The target is a class II glutamine amidotransferase from Gammaproteobacteria, a family of enzymes that take the amide nitrogen from glutamine; the chain used here may be one domain of the protein.

Target sequence: VCLSNTHPFVRELWGRNWCFAHNGQLAEFSPSVTFYRPVGVTDSEAAFCDLLNRVREAFPEPVEVEQLLPTLIQACTEYRSKGVFNCLLSDGDWLFCFCS

The binder is a minibinder of 85 residues, built from a short strand followed by helices.

Starting binder: MNFYEEFYFNLKKSKKFKFSEKFQLKLIKELAESGLKSAEELVKKMIEIIKNDLGELLKEEADDGEEVLDDIIDELEKYLKELES

Predicted complex (target, then binder):
């Protein structure tokens, strides 16, 4: 396990702290950079920002987990198609895990 | 075709308690460092981390922190039992 590549990232959405850790590498990844933009150069941070952009654009205001989950699954499925993608994500209320 | 295994768990058991950034970061970091490969292994590790490393933080951050801790552990142990059956 490489800790430098899986350092938790934190961003704010809906007044909550969202925390993300990822292990893997993504190829041919073209992330959205609308509301959340990476500060560093890692694919992990880029995927996190892209994920939050998808959520923010689909749901500008908080929604229940049942509405949120399909958006998270769709994003993570797409990332997995581009490489190794295993992640942990928390929005403060829920812990989500996408493991292969 | 199979996609991926997914697991999600409600970290918040009480409306009175909101998990701090410290709690979230510590939990996520320790889980990520474990290299977990299944929901069963993840839940076992969550129980360990929460009991051993985060219990004092929960007690410090909420008046009913022991009840919150007990409730979270009870729910995780129940879920683990379902995974093992």
């Amino acid at each position: 396990v490489c800790l430098s590549n899986t350092h938790p990232f934190v961003r704010e959405l809906w007044g909550r702290n969202w925390c993300f850790a990822h292990n893997g590498q993504l190829a041919e990844f073209s992330p959205s950079v609308t509301f959340y933009r990476p500060v560093g150069v890692t694919d992990s941070e880029a995927a996190f920002c892209d994920l939050l952009n998808r959520v923010r654009e689909a749901f500008p205001e908080p929604v229940e987990v049942e509405q949120l989950l399909p958006t998270l699954i769709q994003a993570c499925t797409e990332y997995r198609s581009k490489g190794v993608f295993n992640c942990l994500l928390s929005d403060g209320d829920w812990l989500f895990c996408f493991c292969s | 075709m199979n996609f991926y295994e997914e697991f999600y768990f409600n970290l918040k058991k009480s409306k009175k308690f909101k998990f701090s950034e410290k709690f979230q970061l510590k939990l996520i970091k320790e889980l990520a460092e474990s290299g977990l490969k299944s929901a069963e292994e993840l839940v076992k590790k969550m129980i360990e981390i929460i009991k051993n490393d985060l219990g004092e933080l929960l007690k410090e951050e909420a008046d009913d922190g022991e009840e919150v801790l007990d409730d979270i552990i009870d729910e995780l142990e129940k879920y683990l039992k379902e995974l093992e059956s």

Every effect on binding described here comes from a structure prediction model, and none has been tested in a laboratory.

In the starting model, the binder's first strand lies along a target strand and pairs with it backbone to backbone: Glu5 with the target's Cys99, Phe7 with Cys97, Phe9 with Leu95, and Leu11 with Asp93 just beyond. Between these, Tyr8 packs on Val65, Leu69, Trp94 and Phe96 of the target, Asn10 rests on Trp94, and Glu6 sits against Ile73. The binder's first helix covers a neighboring patch. There Gln24 hydrogen-bonds to Asn17 and Ser90, while Leu25 and Ile28 pack around Pro8, Val10, Cys19 and Leu88. From the second helix, Leu42 and Met46 reach Cys97 and Leu95. This design is the first parent, and each round is compared with whichever parent is current.

The first round puts phenylalanine in place of Tyr4, aspartate in place of Glu5 and phenylalanine in place of Leu11. Our model suggests that this trio does not affect recognition of the target, so the parent stays. Position 4 sits just before the strand, where tyrosine packs on the target's Arg80 and Phe98; phenylalanine only grazes Cys99. Asp5 loses the backbone pairing with Cys99. Phe11 keeps its backbone bond to Asp93 and its packing on Leu95, but no longer packs on Asp93 or Trp94. The modelled contacts don't explain why these losses cost nothing.

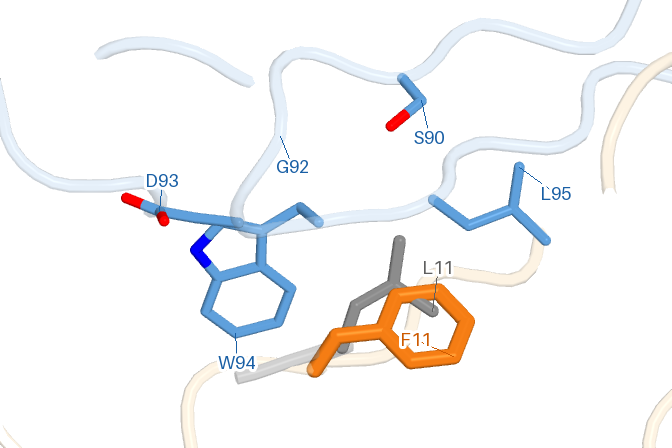
Phenylalanine in place of Leu11, with the old side chain in gray, the new one in orange and target residues Ser90, Gly92, Asp93, Trp94 and Leu95 in blue. Each close-up shows one of several predicted models, with close polar atoms joined by dashes; only those that persist from model to model count as bonds in the text.

The next round, again from the starting design, places leucine at Phe7 and aspartate at Asn10, both on the strand. The pair of swaps in the binder is expected to lower affinity for the target, and the parent is kept. Leu7 holds the backbone pairing with Cys97 but gives up the side-chain packing there. Asp10 still packs on Trp94. One possible reason is the new negative charge at position 10, close to the target's own Asp93, though the two swaps can't be separated here.

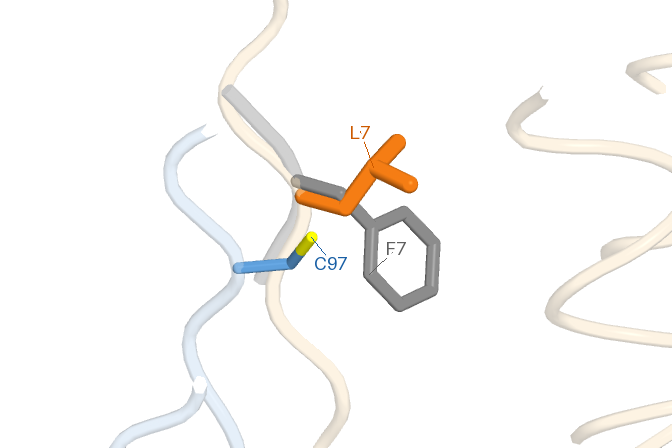
Leucine in place of Phe7, shown with target residue Cys97.

Now leucine in place of Phe7 returns, joined by arginine in place of Lys18 and leucine in place of Phe19, both in the loop before the first helix. If this binder is edited by these three swaps, it is predicted to bind the target more strongly, and the triple variant becomes the new parent. Lys18 has no steady contact with the target, whereas Arg18 packs on Arg16, Gly92 and Asp93 and forms a salt bridge with Asp93. That attraction probably outweighs the like charge of nearby Arg16. Leu19 adds a backbone bond with Gly92, and Leu7 keeps its pairing with Cys97. The gain belongs to the set, but leucine at 7 is evidently tolerated in this company.

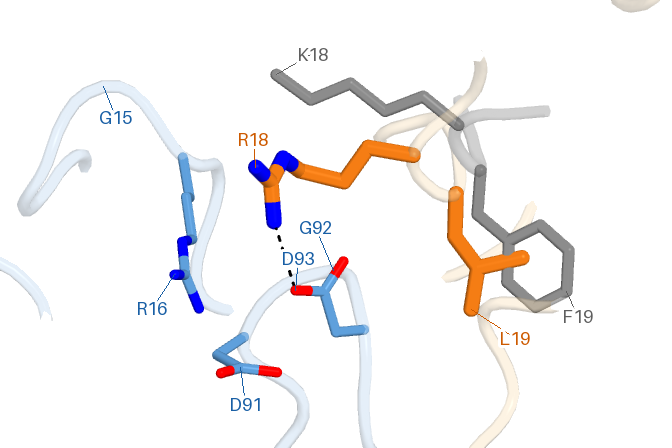
Arginine in place of Lys18 and leucine in place of Phe19, near target residues Gly15, Arg16, Asp91, Gly92 and Asp93.

On the first helix, the following round sets arginine in place of Glu21, arginine in place of Gln24 and lysine in place of Leu25. Computed against the parent, the outcome is strongly negative for binding, and the parent holds. Arg21 packs on Val10 and Asn17 just as glutamate does. Arg24 keeps a bond to the backbone of Asn17 but loses its hydrogen bonds to Ser90. Lys25 stays near Pro8 and Val10 and drops Cys19. A likely contributor is the charge that lysine brings to a greasy patch, although the three swaps arrive together.

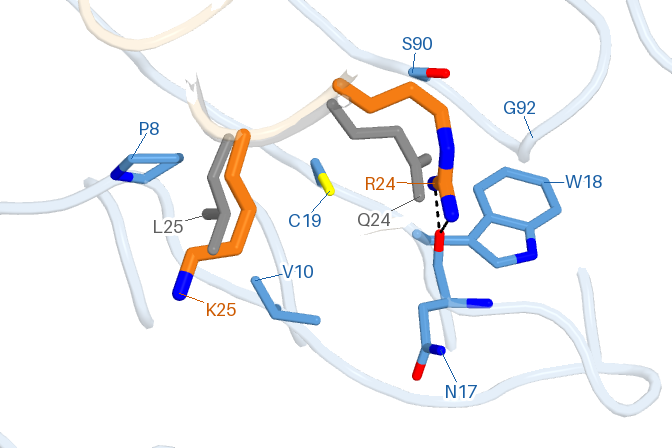
Arginine in place of Gln24 and lysine in place of Leu25, with target residues Pro8, Val10, Asn17, Trp18, Cys19, Ser90 and Gly92.

Next come phenylalanine in place of Glu5 on the strand, asparagine in place of Lys12 just after it, and leucine in place of Met46 on the second helix. The predicted verdict on this variant: an equivalent binder, so the parent is unchanged. Phe5 keeps the backbone pairing with Cys99 and adds packing on it. Asn12 keeps the backbone bond to Asp93 and gains a side-chain one, and Leu46 packs on Leu95 as methionine does. Elsewhere, Arg18 loses its packing on Asp93 and Ile28 slips off Cys19 and Leu89. Small gains and losses may simply cancel.

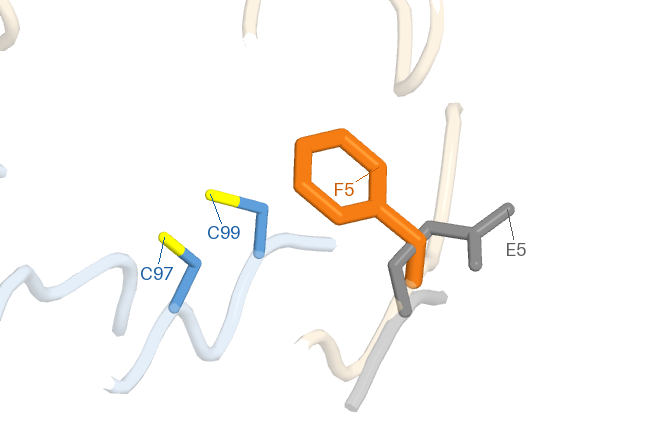
Phenylalanine in place of Glu5, with target residues Cys97 and Cys99.

The round after that tries tyrosine in place of Lys12 and asparagine in place of Gln24. Our model suggests that the combination hinders recognition of the target, and the parent stays. Tyr12 loses the backbone bond to Asp93 and merely brushes that residue. Asn24 still bonds to the side chain of Ser90, but not to the backbones of Asn17 and Ser90, and its packing on Asn17 and Cys19 is gone. Asparagine is shorter than glutamine, which could account for the lost reach. The pairing of Glu5 with Cys99 also disappears, so the damage can't be pinned on one swap.

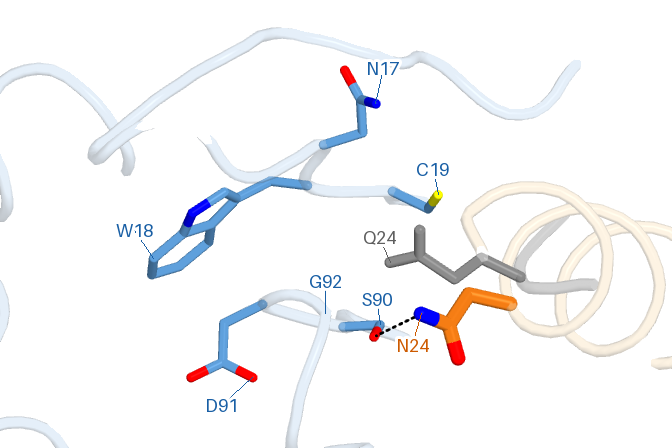
Asparagine in place of Gln24, with target residues Asn17, Trp18, Cys19, Ser90, Asp91 and Gly92.

Staying on the first helix, this round pairs alanine in place of Glu21 with isoleucine in place of Ala32. The double swap in the binder is expected to raise affinity for the target, and it is carried forward as the new parent. Ala21 keeps contact with Asn17 and gives up Val10. At position 32, near the end of the helix, alanine only skims the target's Ala21 and Leu88, while isoleucine packs on both and on His22 and Asn23. Leu36 now reaches Leu88 and Cys99 too. The larger greasy side chain probably fills space that alanine leaves open, though the swap at 21 may share the credit.

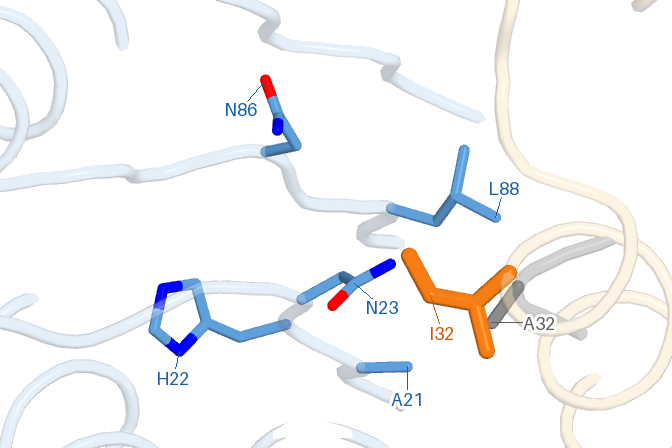
Isoleucine in place of Ala32, with target residues Ala21, His22, Asn23, Asn86 and Leu88.

A single swap follows: glutamate in place of Arg18, in the loop before the first helix. If this binder is edited that way, it is predicted to bind the target far less strongly, and the arginine parent remains. Arg18 packs on Arg16, Gly92 and Asp93 and holds a salt bridge with Asp93; Glu18 keeps no steady contact at all. The simplest reading is charge: glutamate is negative, as Asp93 is, so attraction turns into repulsion. With nothing else changed, this loss belongs to position 18.

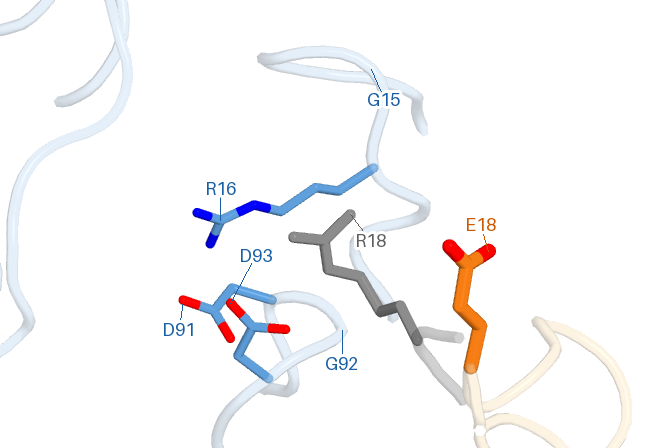
Glutamate in place of Arg18, with target residues Gly15, Arg16, Asp91, Gly92 and Asp93.

Three greasy or aromatic residues change next: histidine in place of Tyr8, serine in place of Leu11 and lysine in place of Leu27. Computed against the parent, the outcome is strongly negative for binding, and nothing is carried forward. The model does not settle on a trustworthy placement for this variant, so its new contacts can't be read. In the parent, Tyr8 packs on Leu69, Trp94 and Phe96, and Leu11 on Leu95, while Leu27 lies only at the margin of Leu95. Trading this much greasy surface for polar side chains plausibly weakens the fit, but the swaps can't be told apart.

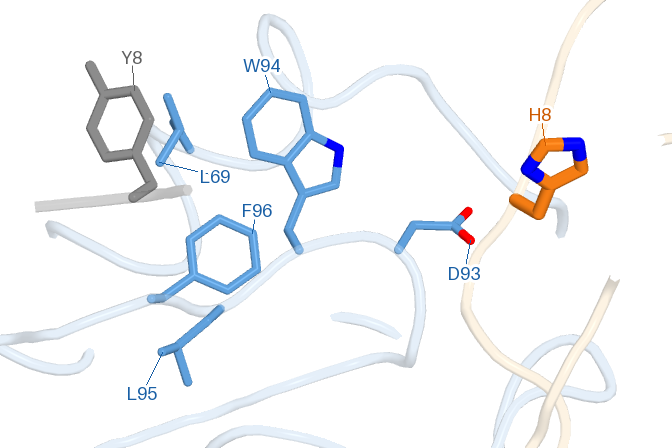
Histidine in place of Tyr8, with the variant laid onto the earlier design's pose beside target residues Leu69, Asp93, Trp94, Leu95 and Phe96.

Another lone swap puts valine in place of Glu6 on the strand. The predicted verdict on this variant: an improved binder, and it becomes the parent. Glutamate and valine pack on the same target residues, Ile73 and Phe98, so the contacts alone don't show the difference. The character of the side chain offers a reason: uncharged, greasy valine should suit these greasy neighbors better than charged glutamate does.

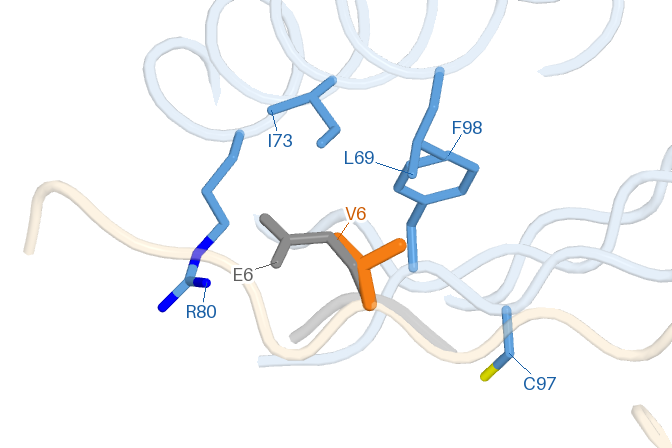
Valine in place of Glu6, with target residues Leu69, Ile73, Arg80, Cys97 and Phe98.

The strand is edited again, with leucine in place of Tyr8 and serine in place of Asn10. Our model suggests that this pair hinders recognition of the target, and the parent stays. Leu8 touches the same residues as tyrosine: Val65, Leu69, Trp94 and Phe96. Ser10, however, only skims Asp93 and Trp94, where asparagine packs on the tryptophan. Serine's smaller size may leave Trp94 less well covered, but the loss of the aromatic ring at 8 could matter as well.

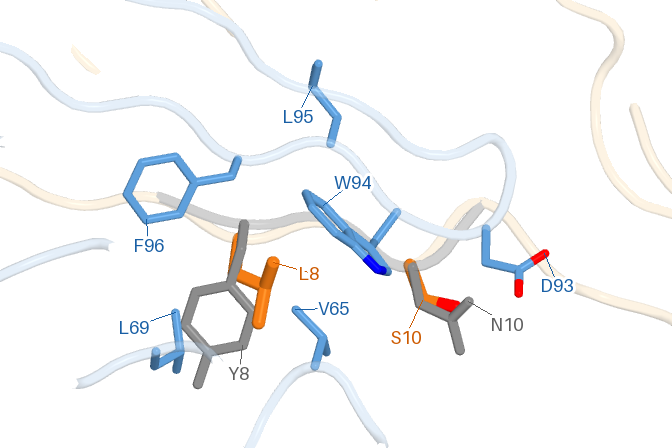
Leucine in place of Tyr8 and serine in place of Asn10, with target residues Val65, Leu69, Asp93, Trp94, Leu95 and Phe96.

This round brings phenylalanine in place of Leu11, at the end of the strand, and phenylalanine in place of Leu36, in the loop after the first helix. The two swaps in the binder are expected to leave affinity for the target intact, so the parent is kept. Phe11 preserves the backbone bond to Asp93 and the packing on Leu95. Phe36 stays on Leu88 and Cys99 and adds Cys97. One greasy side chain replaces another at each site, which may be why little changes.

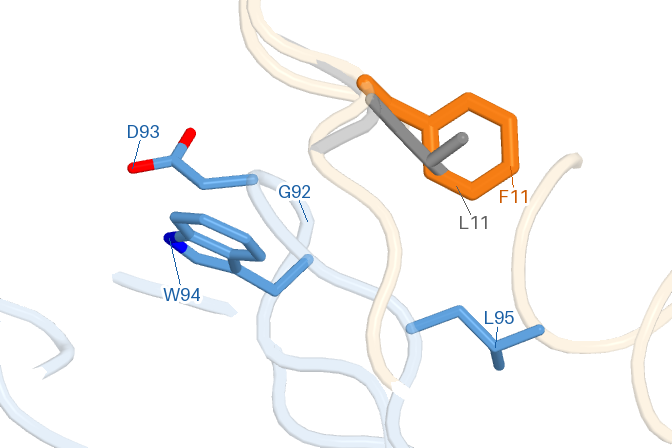
Phenylalanine in place of Leu11, with target residues Gly92, Asp93, Trp94 and Leu95.

Now glutamine replaces Arg18, isoleucine replaces Gln24 and phenylalanine replaces Leu42 on the second helix. If this binder is edited by all three, it is predicted to bind the target far less strongly, and the parent stands. Gln18 bonds to Asp93 and to the backbone of Gly92, but the salt bridge is gone. Ile24 packs on Cys19 and Gly92 and has none of glutamine's hydrogen bonds to Asn17 and Ser90. Phe42 keeps Cys97 and adds Leu88. Losing polar partners at 18 and 24 is the likeliest cause, with the share of each unknown.

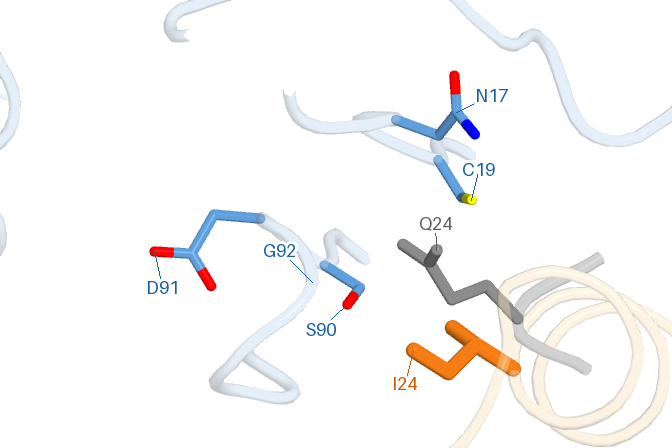
Isoleucine in place of Gln24, with target residues Asn17, Cys19, Ser90, Asp91 and Gly92.

Leucine in place of Ile28 comes with two swaps on the third helix, lysine in place of Asp74 and glutamate in place of Tyr79. Computed against the parent, the outcome is flat for binding, and the parent remains. Positions 74 and 79 have no steady contact with the target before or after. Leu28 holds on to Pro8, Cys19, Ala21, Leu88 and Leu95 and also meets Phe20. Leucine and isoleucine are alike in size and greasiness, which fits the lack of effect.

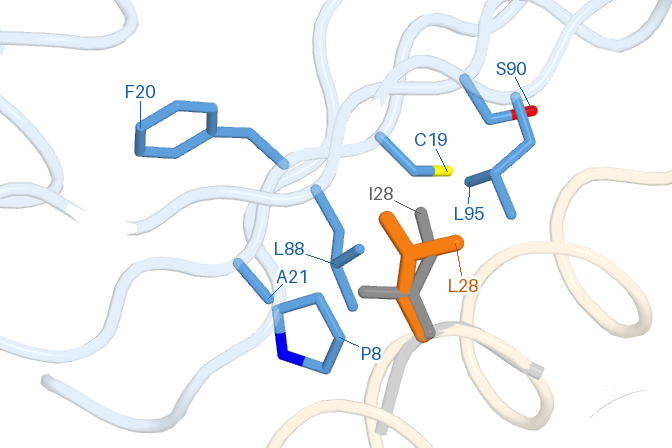
Leucine in place of Ile28, with target residues Pro8, Cys19, Phe20, Ala21, Leu88, Ser90 and Leu95.

Tyrosine in place of Lys12 now appears alone. The predicted verdict on this variant: an impaired binder, so lysine stays in the parent. As before, Tyr12 loses the backbone bond to Asp93 and barely meets that residue, whereas Lys12 bonds to it and packs on it. Losing this close contact is the probable reason. Leu11 picks up packing on Asp93 and Trp94, which does not seem to make up for it.

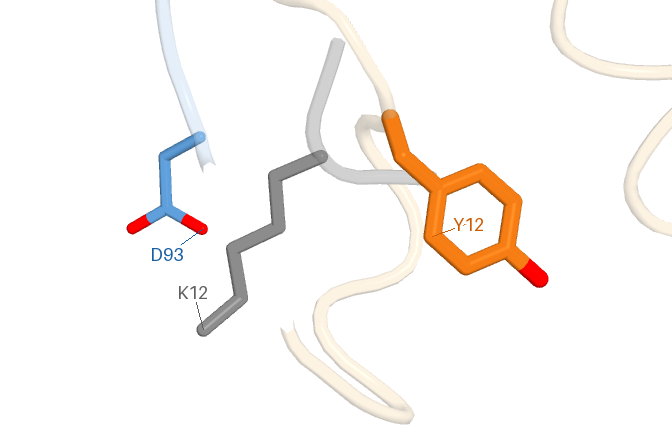
Tyrosine in place of Lys12, with target residue Asp93.

Near the start of the chain, glycine takes the place of Phe3. Our model suggests that this swap hinders recognition of the target, and the parent is kept. Phe3 has no steady contact with the target in the parent, and Gly3 only brushes Arg80, Cys99 and Ser100. Ile32 loses its packing on His22, but the contacts give no clear account of the drop.

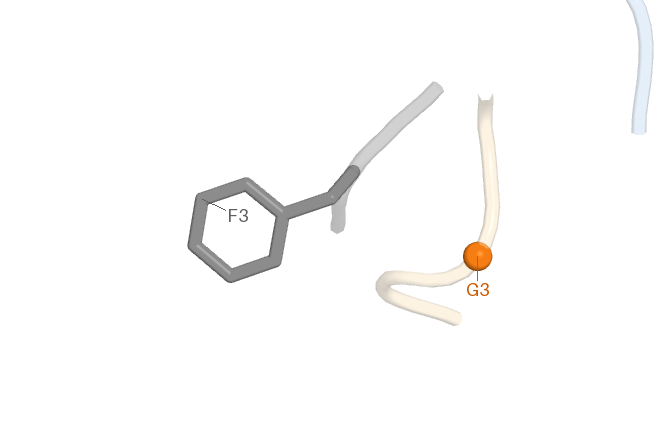
Glycine in place of Phe3, with the old binder laid onto the new pose and no target residue close enough to be drawn.

Phenylalanine in place of Leu36 returns, this time with glutamate in place of Lys51 on the second helix. The pair in the binder is expected to lower affinity for the target, and the parent stays. Phe36 again keeps Leu88 and Cys99 and adds Cys97, while position 51 touches nothing steadily with either residue. The contacts don't explain the loss. The same phenylalanine came out neutral alongside Phe11, so its own effect remains unsettled.

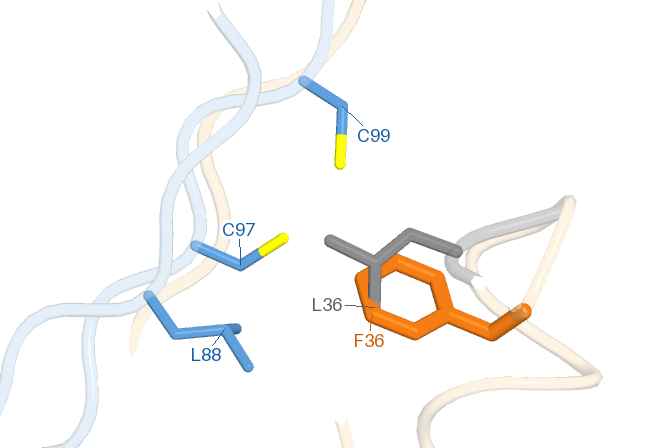
Phenylalanine in place of Leu36, with target residues Leu88, Cys97 and Cys99.

The last round sets lysine in place of Arg18 and glutamate in place of Lys29, on the first helix. If this binder is edited by both, it is predicted to bind the target far less strongly, so neither is carried forward. Lys18 is still positive, yet it loses the salt bridge with Asp93 and the packing on Arg16, Gly92 and Asp93, bonding instead to the backbone of Gly15. Glu29 packs on Pro8 as lysine does. Lys12 forms a salt bridge with Asp93 but loses its backbone bond there. Positive charge alone evidently does not replace arginine's contacts, though the charge reversal at 29 may add to the harm.

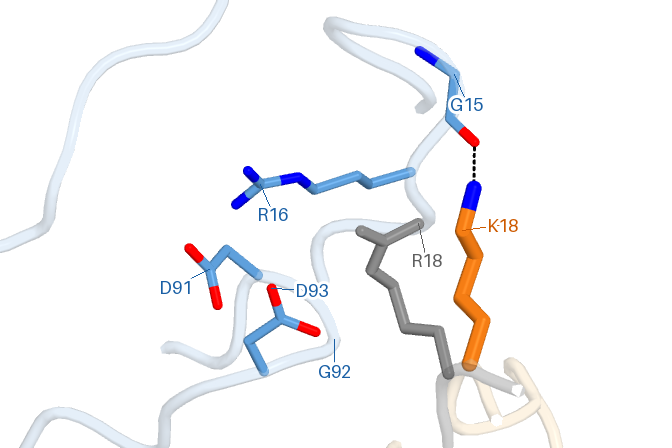
Lysine in place of Arg18, with target residues Gly15, Arg16, Asp91, Gly92 and Asp93.

The overall best is therefore the parent set by valine at position 6. It carries Val6, Leu7, Arg18, Leu19, Ala21 and Ile32, and it is predicted to bind far better than the starting design.

Final binder: MNFYEVLYFNLKKSKKFRLSAKFQLKLIKELIESGLKSAEELVKKMIEIIKNDLGELLKEEADDGEEVLDDIIDELEKYLKELES

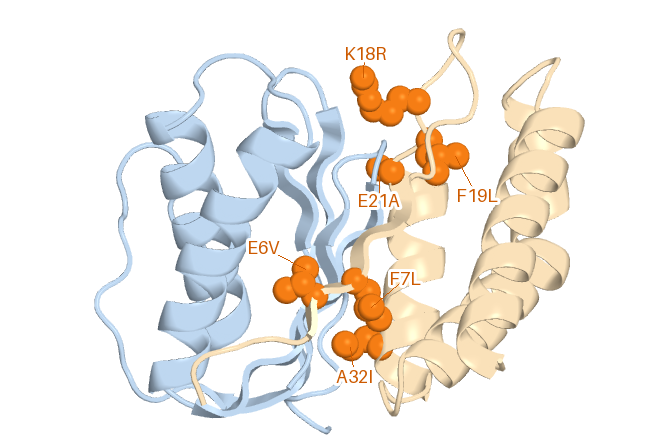
The whole final complex, with the target in pale blue, the binder in pale orange and the side chains that differ from the start as orange spheres.

What the predictions favor for this target is a strand that pairs along Asp93 to Cys99, with a greasy helix beside it. On the strand, position 6 does better with valine than with glutamate, facing Ile73 and Phe98. Position 7 accepts leucine. Tyr8 and Asn10, which cover Trp94 and its neighbors, are best kept: each replacement tried there came in a losing set. Leu11 can apparently become phenylalanine. Position 12 needs close contact with Asp93, which tyrosine loses and asparagine keeps.

Position 18 gives the firmest lesson. It wants arginine, which reaches Asp93; glutamate alone is severely harmful, and glutamine and lysine appear only in badly losing sets. On the helix, Gln24 looks valuable for its hydrogen bonds to Asn17 and Ser90, since arginine, asparagine and isoleucine all came in losing company. Position 28 takes isoleucine or leucine, and isoleucine at 32 is favored, though it was only tried together with alanine at 21. The things to avoid are negative charge beside Asp93, charge in the greasy patch around Pro8 and Val10, and the assumption that a residue without contacts is free to change, as Phe3 shows.